Minibinder mutations against a Lentilactobacillus SRPBCC family protein

A proline set within a helical stretch is the most distinctive residue of this site on the target, an SRPBCC family protein from Lentilactobacillus. Leucines, an isoleucine and several charged residues surround it. The binder is a 76-residue minibinder. All structures and binding changes here are computed, and none has been checked by measurement.

Target sequence: MNDKLFTNSVTINAKAAAARQILTNPSQLLKWVPEINAVDQSRDSFTITRSQEALNQVEVIIVELTDSTIIYHSRQGRLNYDLVFTLLESDNHLQIQEELIIDDSETKLPLKLLAPISKHALNVNLINLGRLIEGITMV

Starting binder: MEREEFDEEDDESLEEIKKLAIEYFKLEYGGDLTEEDYEIAEIIIKRAATDEDLQKEILEALREQLEELEEERDEQ

Predicted structure:
């Protein structure tokens, strides 16, 4: 069973279409995730290379789309995970929910210790994402 | 003097994180730590060194997890 490890959220002045444009293209990670050094696309999969100090120095992401969510399915790294972005538009505001989902039966990693580290790091990146999307909207 | 206060406080926090992380791994994994466990602990310590707010969050999480593990052990 997949377990939701945590949820982060940011609310920005933007439309869901702008967020979807950024999130459906993992090559954009280079713009809002500072530790990512390279994104190499092969057909529908994206190989992400991070700094050597990262838990997942190399991983492969496949993107799944629904009407209101964008899901990054990460595999081939030290930790497999799903990162679920839910877009909730209200008036002139957009809430982006970011959920990290890990099947704890498939890993021996100390998820209870890694959770606060991952939550903090992902929240910083989520704030950067929000700023990026707002910049596109205001242009 | 005041600059060294910040440096000393950061060093002591990192040492406490290292101590608690090792204790956590020993309790959670029964004391037989692998090379990968030490590598993961090192990643945790390096991440903590980059951000004082993260250091505080990691310390709080480690203390909470150790309390939970002690409670589970006592209930057995």
């Amino acid at each position: 069973m997949n377990d939701k490890l945590f949820t982060n959220s940011v609310t920005i002045n933007a439309k869901a279409a702008a967020a979807r444009q950024i999130l459906t293209n993992p090559s954009q990670l280079l713009k809002w995730v500072p530790e990512i050094n390279a994104v190499d696309q092969s057909r529908d999969s994206f190989t992400i290379t991070r700094s050597q100090e990262a838990l997942n120095q190399v991983e492969v992401i496949i993107v799944e789309l629904t009407d209101s969510t964008i899901i990054y399915h990460s595999r081939q790294g030290r930790l497999n995970y799903d990162l679920v972005f839910t877009l909730l538009e209200s008036d002139n505001h957009l809430q982006i929910q970011e959920e990290l989902i890990i099947d704890d039966s498939e890993t021996k990693l100390p998820l209870k210790l890694l959770a606060p580290i991952s939550k903090h790091a992902l929240n910083v990146n989520l704030i950067n994402l929000g700023r990026l999307i707002e910049g596109i909207t205001m242009v | 003097m005041e600059r060294e206060e910040f440096d000393e406080e950061d060093d002591e926090s990192l040492e406490e994180i290292k101590k608690l992380a090792i204790e956590y791994f020993k309790l959670e994994y029964g004391g037989d730590l692998t090379e990968e466990d030490y590598e993961i602990a090192e990643i945790i310590i390096k991440r903590a060194a980059t951000d004082e707010d993260l250091q505080k969050e990691i310390l709080e999480a480690l203390r909470e997890q150790l309390e939970e593990l002690e409670e589970e052990r006592d209930e057995q």

Each mutant is built on the current lead, the best design so far, and compared with it. Mutations always refer to binder residues.

Mutant 1. D51K + I58Q changes a loop and helix 3 of the starting design, which has no reliable docking position and so no contacts to assign. This variant is predicted to bind less tightly than the start. Its placement is also uncertain, leaving the drop unexplained, and the start remains the lead.

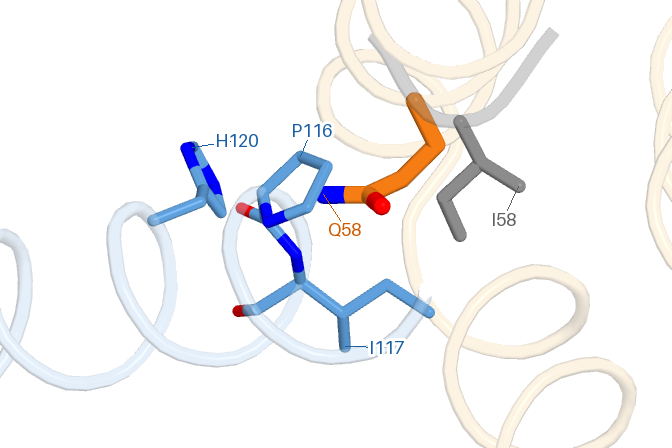
I58Q near target P116, I117 and H120, with the old side chain gray, the new one orange and target residues blue. In every panel, a dashed line is a polar contact in that particular model; the discussion ignores those that don't recur across predictions.

Mutant 2. K46Y + K56N replaces lysines in helices 2 and 3, neither with assignable contacts. The binder is predicted to hold the target more tightly, and this becomes the current lead. The complex now has a definite arrangement, with Y46 against target E53 and N56 making no lasting contact. The ring may help seat the binder, but neither mutation is tested alone.

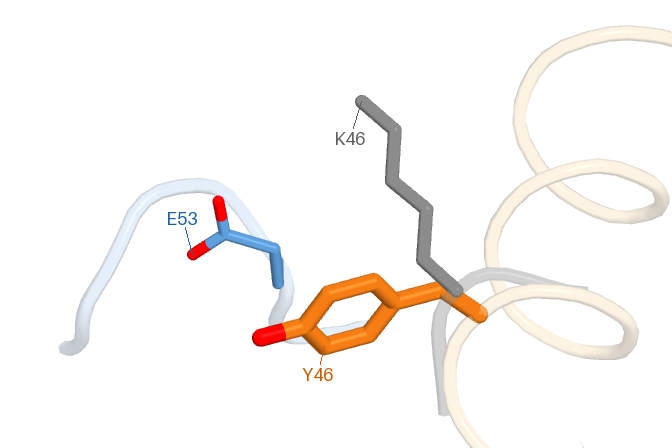
K46Y beside target E53.

Mutant 3. E36D + A61I alters a helix 2 glutamate resting on target R78 and a helix 3 alanine grazing target K112 and L113. Predicted affinity is similar, so the lead stands. D36 forms a salt bridge with target R78, and I61 meets target L113 and P116. These contacts look favorable but bring no net gain.

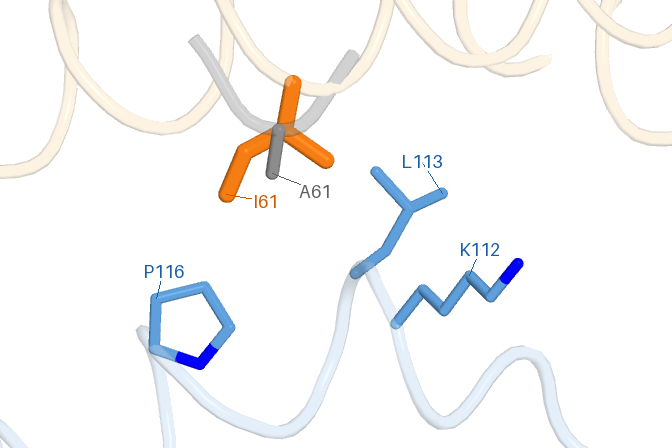
A61I with target K112, L113 and P116.

Mutant 4. E2P + K18R changes an N-terminal loop residue and a helix 1 residue, both clear of the target. The variant is expected to bind about as tightly as the current lead, which is kept. Neither replacement engages the target, the likely reason that little changes.

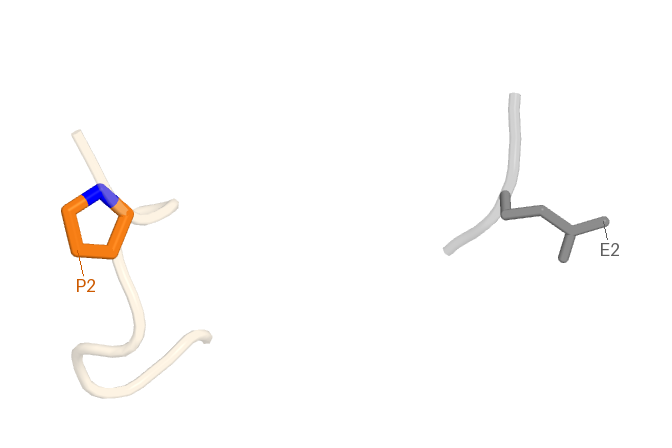
E2P, with the old binder overlaid on the new pose and no target residue close enough to draw.

Mutant 5. E12A + E39D + R47G spans helices 1 and 2. E12 makes no stable contact, E39 forms a salt bridge with target R78, and R47 lies against target I117. The modelled grip tightens, and all three are carried forward. A12 stays out of contact, D39 and G47 only brush their former partners, and binder D51 loses its hydrogen bond to target H120. These losses do not explain the gain, though removing a long, charged side chain from beside an isoleucine could help.

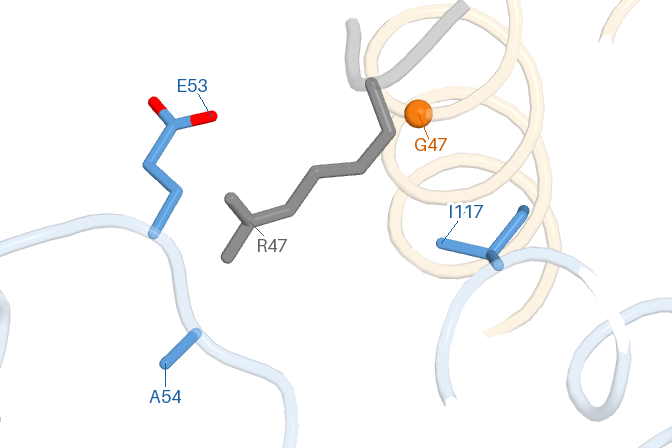
R47G with target E53, A54 and I117.

Mutant 6. E36M + G47R + L54F changes two helix 2 residues, E36 on target R78 and G47 just reaching target I117, plus helix 3's L54, which lies on target P116, I117 and H120. Predicted affinity is far lower, and the mutant is dropped. It cannot be placed reliably. An earlier lead docks with R47, so crowding by F54 is a reasonable suspect, though not an isolated one.

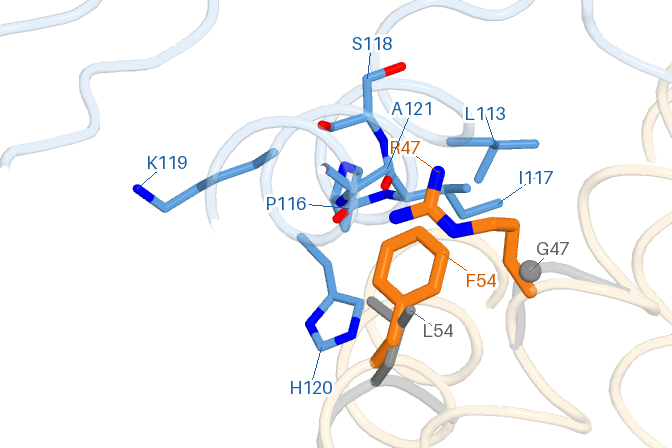
L54F and G47R overlaid on the earlier design's pose, near target L113, P116, I117 and H120.

Mutant 7. Y46F + T50S trims a helix 2 tyrosine that now only skims target E53 and a loop threonine that skims target H120. The variant roughly matches the current lead in predicted affinity, and does not replace it. F46 loses steady contact, S50 still grazes target H120, and binder Y29 comes away from target K108. The hydroxyl of Y46 seems dispensable here.

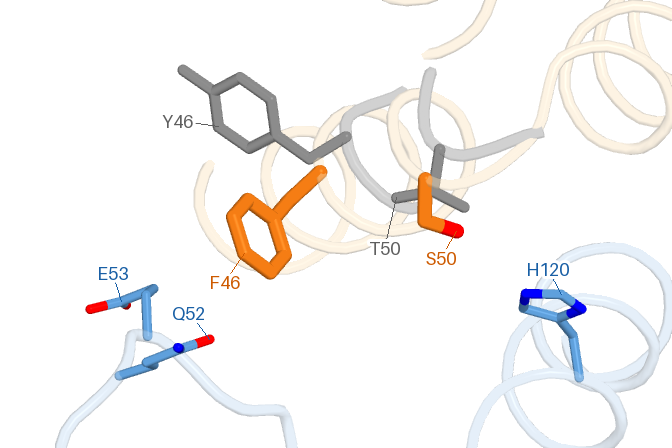
T50S and Y46F with target Q52, E53 and H120.

Mutant 8. A48I enlarges a helix 2 alanine that has no persistent target contact. The binder is expected to hold on more tightly, making this the current lead. I48 reaches target I117, and binder I58 gains contact with target L113. The branched side chain probably fills space that alanine leaves open, covering more nonpolar surface.

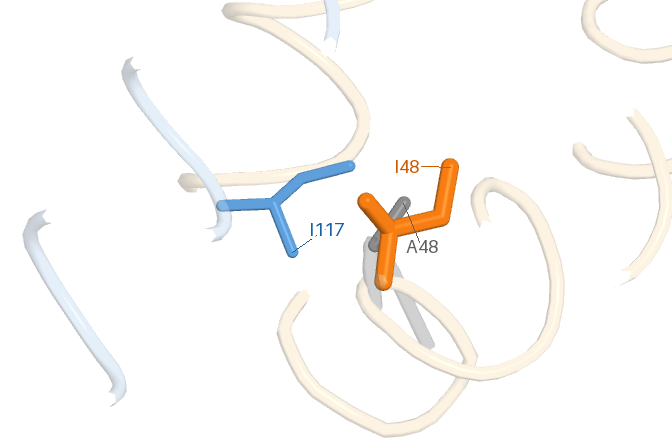
A48I beside target I117.

Mutant 9. I43K puts a charge in helix 2 where isoleucine rests against target L55. Computed affinity is much lower, and I43 stays. No dependable binding arrangement remains. Lysine is probably a poor partner for that leucine, since burying its charge is costly, and nearby target R78 may repel it.

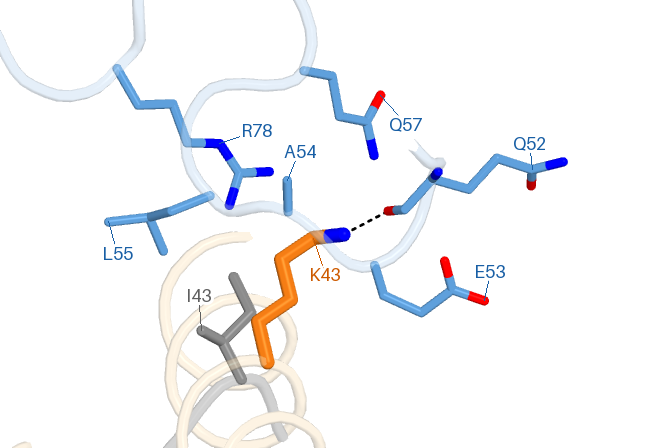
I43K among target E53, A54, L55 and R78.

Mutant 10. I44L + L54Y changes helix 2's I44, nestled against target L113, L114 and I117, and L54, on target P116 and H120. The variant is predicted to bind far less tightly than the current lead and is set aside. Its position on the target becomes uncertain. An aromatic at 54 again accompanies a large drop, but the different branching of L44 could also spoil a close fit.

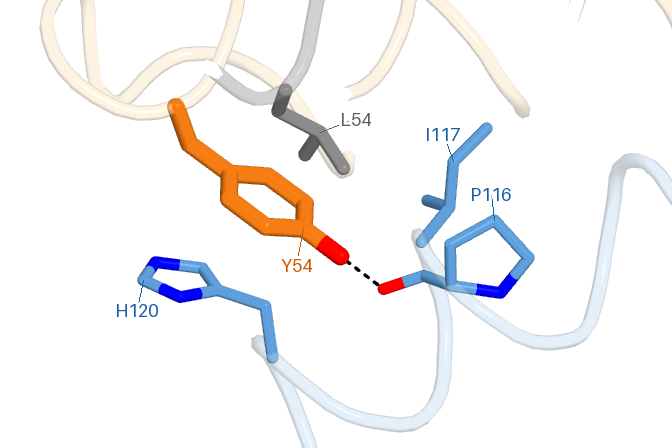
L54Y with target P116, I117 and H120.

Mutant 11. I40F + L54F + L62A touches both helices 2 and 3. I40 sits against target R78, L109 and P110, L54 against target P116 and H120, and L62 against target L113. The predicted hold is much looser, so the lead is unchanged. Docking is no longer well defined. The rings may overfill their spaces while alanine leaves a gap, and these effects cannot be separated.

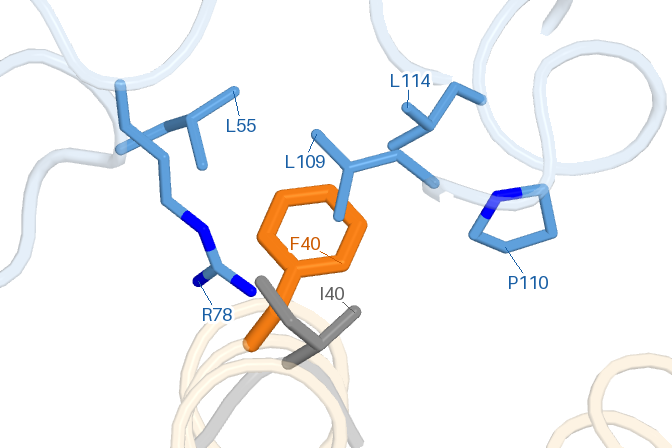
I40F with target L55, R78, L109, P110 and L114.

Mutant 12. Y29L replaces a helix 1 tyrosine that hydrogen-bonds to the backbone of target K108. Predicted affinity is lower, and the tyrosine is retained. L29 makes no stable contact, and binder I58 slips off target L113. Leucine is probably too short to reach this target loop, and it has no hydrogen-bonding side chain.

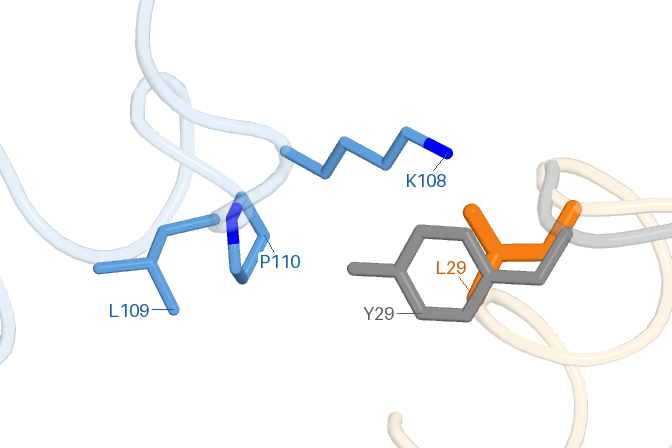
Y29L near target K108, L109 and P110.

Mutant 13. I58F + Q65Y alters two helix 3 residues, I58 on target L113 and I117, and Q65 alongside target K112. The variant is expected to bind much more weakly than the current lead, and it is discarded. It has no trustworthy placement. Either ring could be too bulky where this helix meets the target.

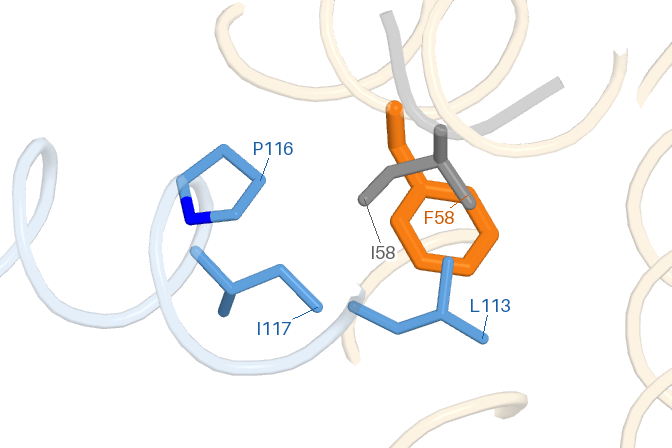
I58F with target L113, P116 and I117.

Mutant 14. Y24Q + L62V changes residues in helices 1 and 3 that both press on target L113. The modelled hold is far looser, and neither mutation is kept. The binder finds no settled position. A polar glutamine and a shorter valine plausibly strip away the cover around that leucine, and they may also loosen the binder's own core.

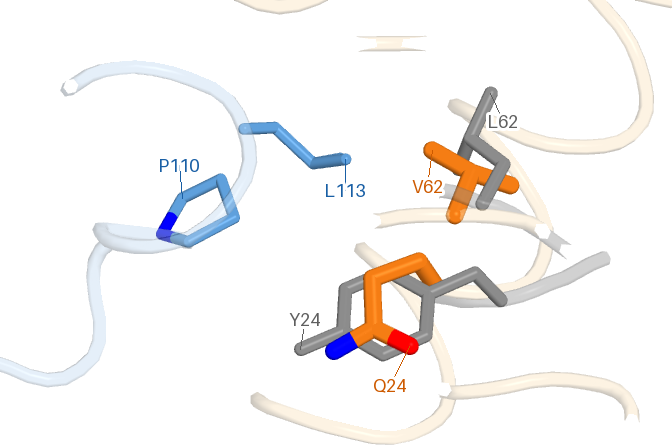
Y24Q and L62V overlaid on the earlier design's pose, with target P110 and L113.

Mutant 15. Y29W + A61I revisits the tyrosine bonded to the backbone of target K108 and the alanine at the edge of target L113. Predicted affinity is higher, and this becomes the current lead. W29 lies against target P110, and I61 against target L113. Aromatic rings pack well on proline, so position 29 may need reach and surface more than that hydrogen bond. A61I brings no net gain in mutant 3, which hints at W29, but the background differs and the credit stays shared.

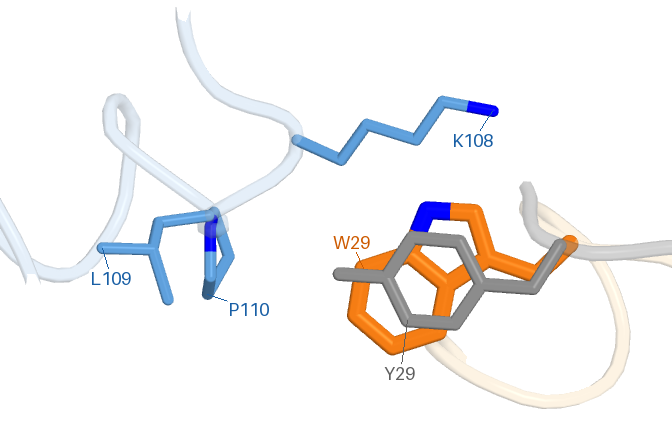
Y29W with target K108, L109 and P110.

Mutant 16. G30D + D51N changes two loop residues, G30 out of contact and D51 lightly touching target H120. The variant is predicted to bind about as tightly as the current lead, which stays. D30 remains free, while N51 hydrogen-bonds to target H120. Such a bond may add little when water can satisfy the same groups.

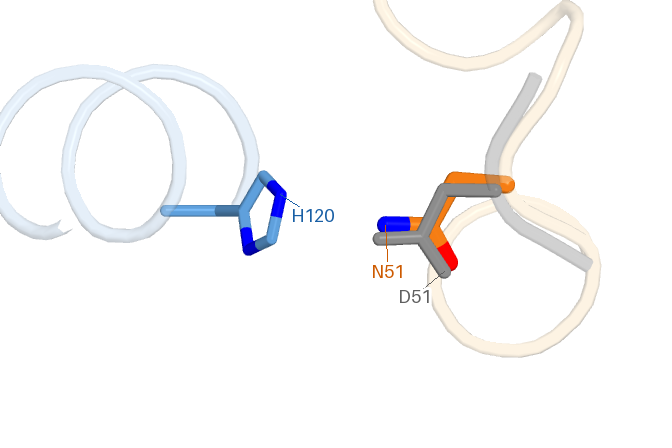
D51N beside target H120.

Mutant 17. E4D + D11L alters the N-terminal loop and helix 1 at positions with no regular target contact. The expected grip is about the same, and the lead is retained. Both new residues also stay off the interface, which probably accounts for the tolerance.

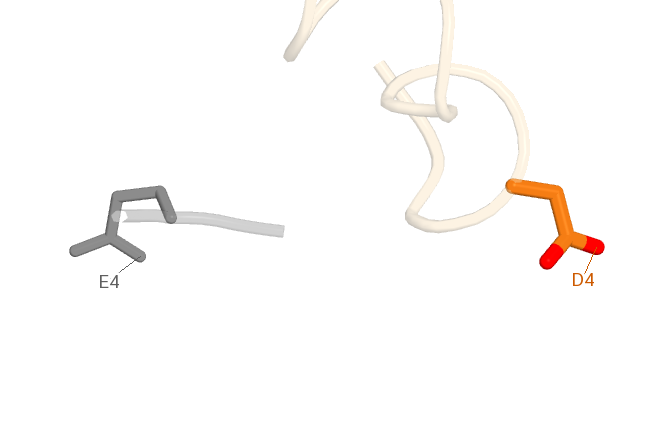
E4D, with the old binder overlaid on the new pose and no target residue within drawing range.

Mutant 18. I43Y + Q65N replaces the isoleucine on target L55 and the glutamine now hydrogen-bonded to target K112. Computed affinity is lower, so neither is adopted. Y43 spreads over target A54, L55 and L114, and N65 keeps the hydrogen bond, but binder I44 loses target L114. The ring may displace its neighbor rather than add useful packing, although Q65N could contribute.

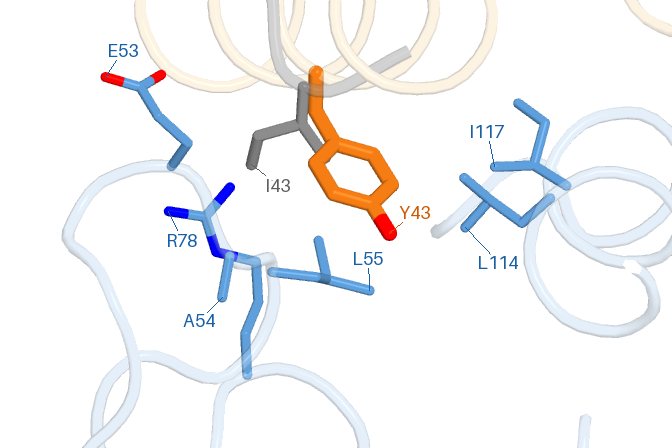
I43Y with target A54, L55, R78 and L114.

Mutant 19. D11L changes a helix 1 aspartate that does not engage the target. Taken alone, it is predicted to leave binding about as tight as in the current lead, which is kept. L11 makes no lasting contact either. In line with mutant 17, a hydrophobic residue seems to offer nothing without a surface to meet.

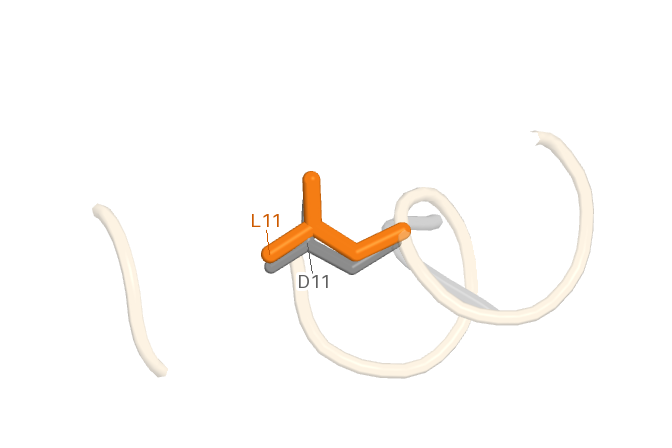
D11L, with no target residue near enough to draw.

The best design overall is mutant 15, carrying E12A + Y29W + E39D + K46Y + R47G + A48I + K56N + A61I. Its interface is modelled with confidence, and it is predicted to bind far better than the start.

Final binder: MEREEFDEEDDASLEEIKKLAIEYFKLEWGGDLTEEDYDIAEIIIYGIATDEDLQNEILEILREQLEELEEERDEQ

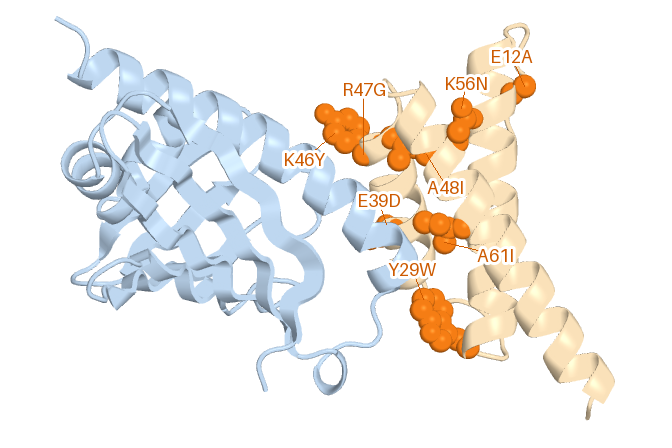
The final complex, with the target pale blue, the binder pale orange and side chains that differ from the start as orange spheres.

The predictions favor a close-fitting nonpolar face around target L113 and I117. Binder Y24, F25, I44, I58, I61 and L62 surround target L113, while I44, I48, L54 and I58 cover target I117. Mid-sized aliphatic side chains suit the helix 2 and 3 positions among these, and isoleucine at 48 is the one gain traced to a single mutation. On the target's loops, the models favor a large aromatic at binder position 29 near target P110, with isoleucines at 40 and 43 against target L109 and L55. At the rim, binder Y46 meets target E53, E57 meets target P116, and Q65 hydrogen-bonds to target K112, but mutants that add polar bonds to target R78 or H120 show no net gain.

The predictions argue against lysine at binder position 43 and leucine at 29. They also disfavor aromatics at 40, 43, 54, 58 or 65, and smaller side chains at 24 or 62, though those appear only in combination with other mutations.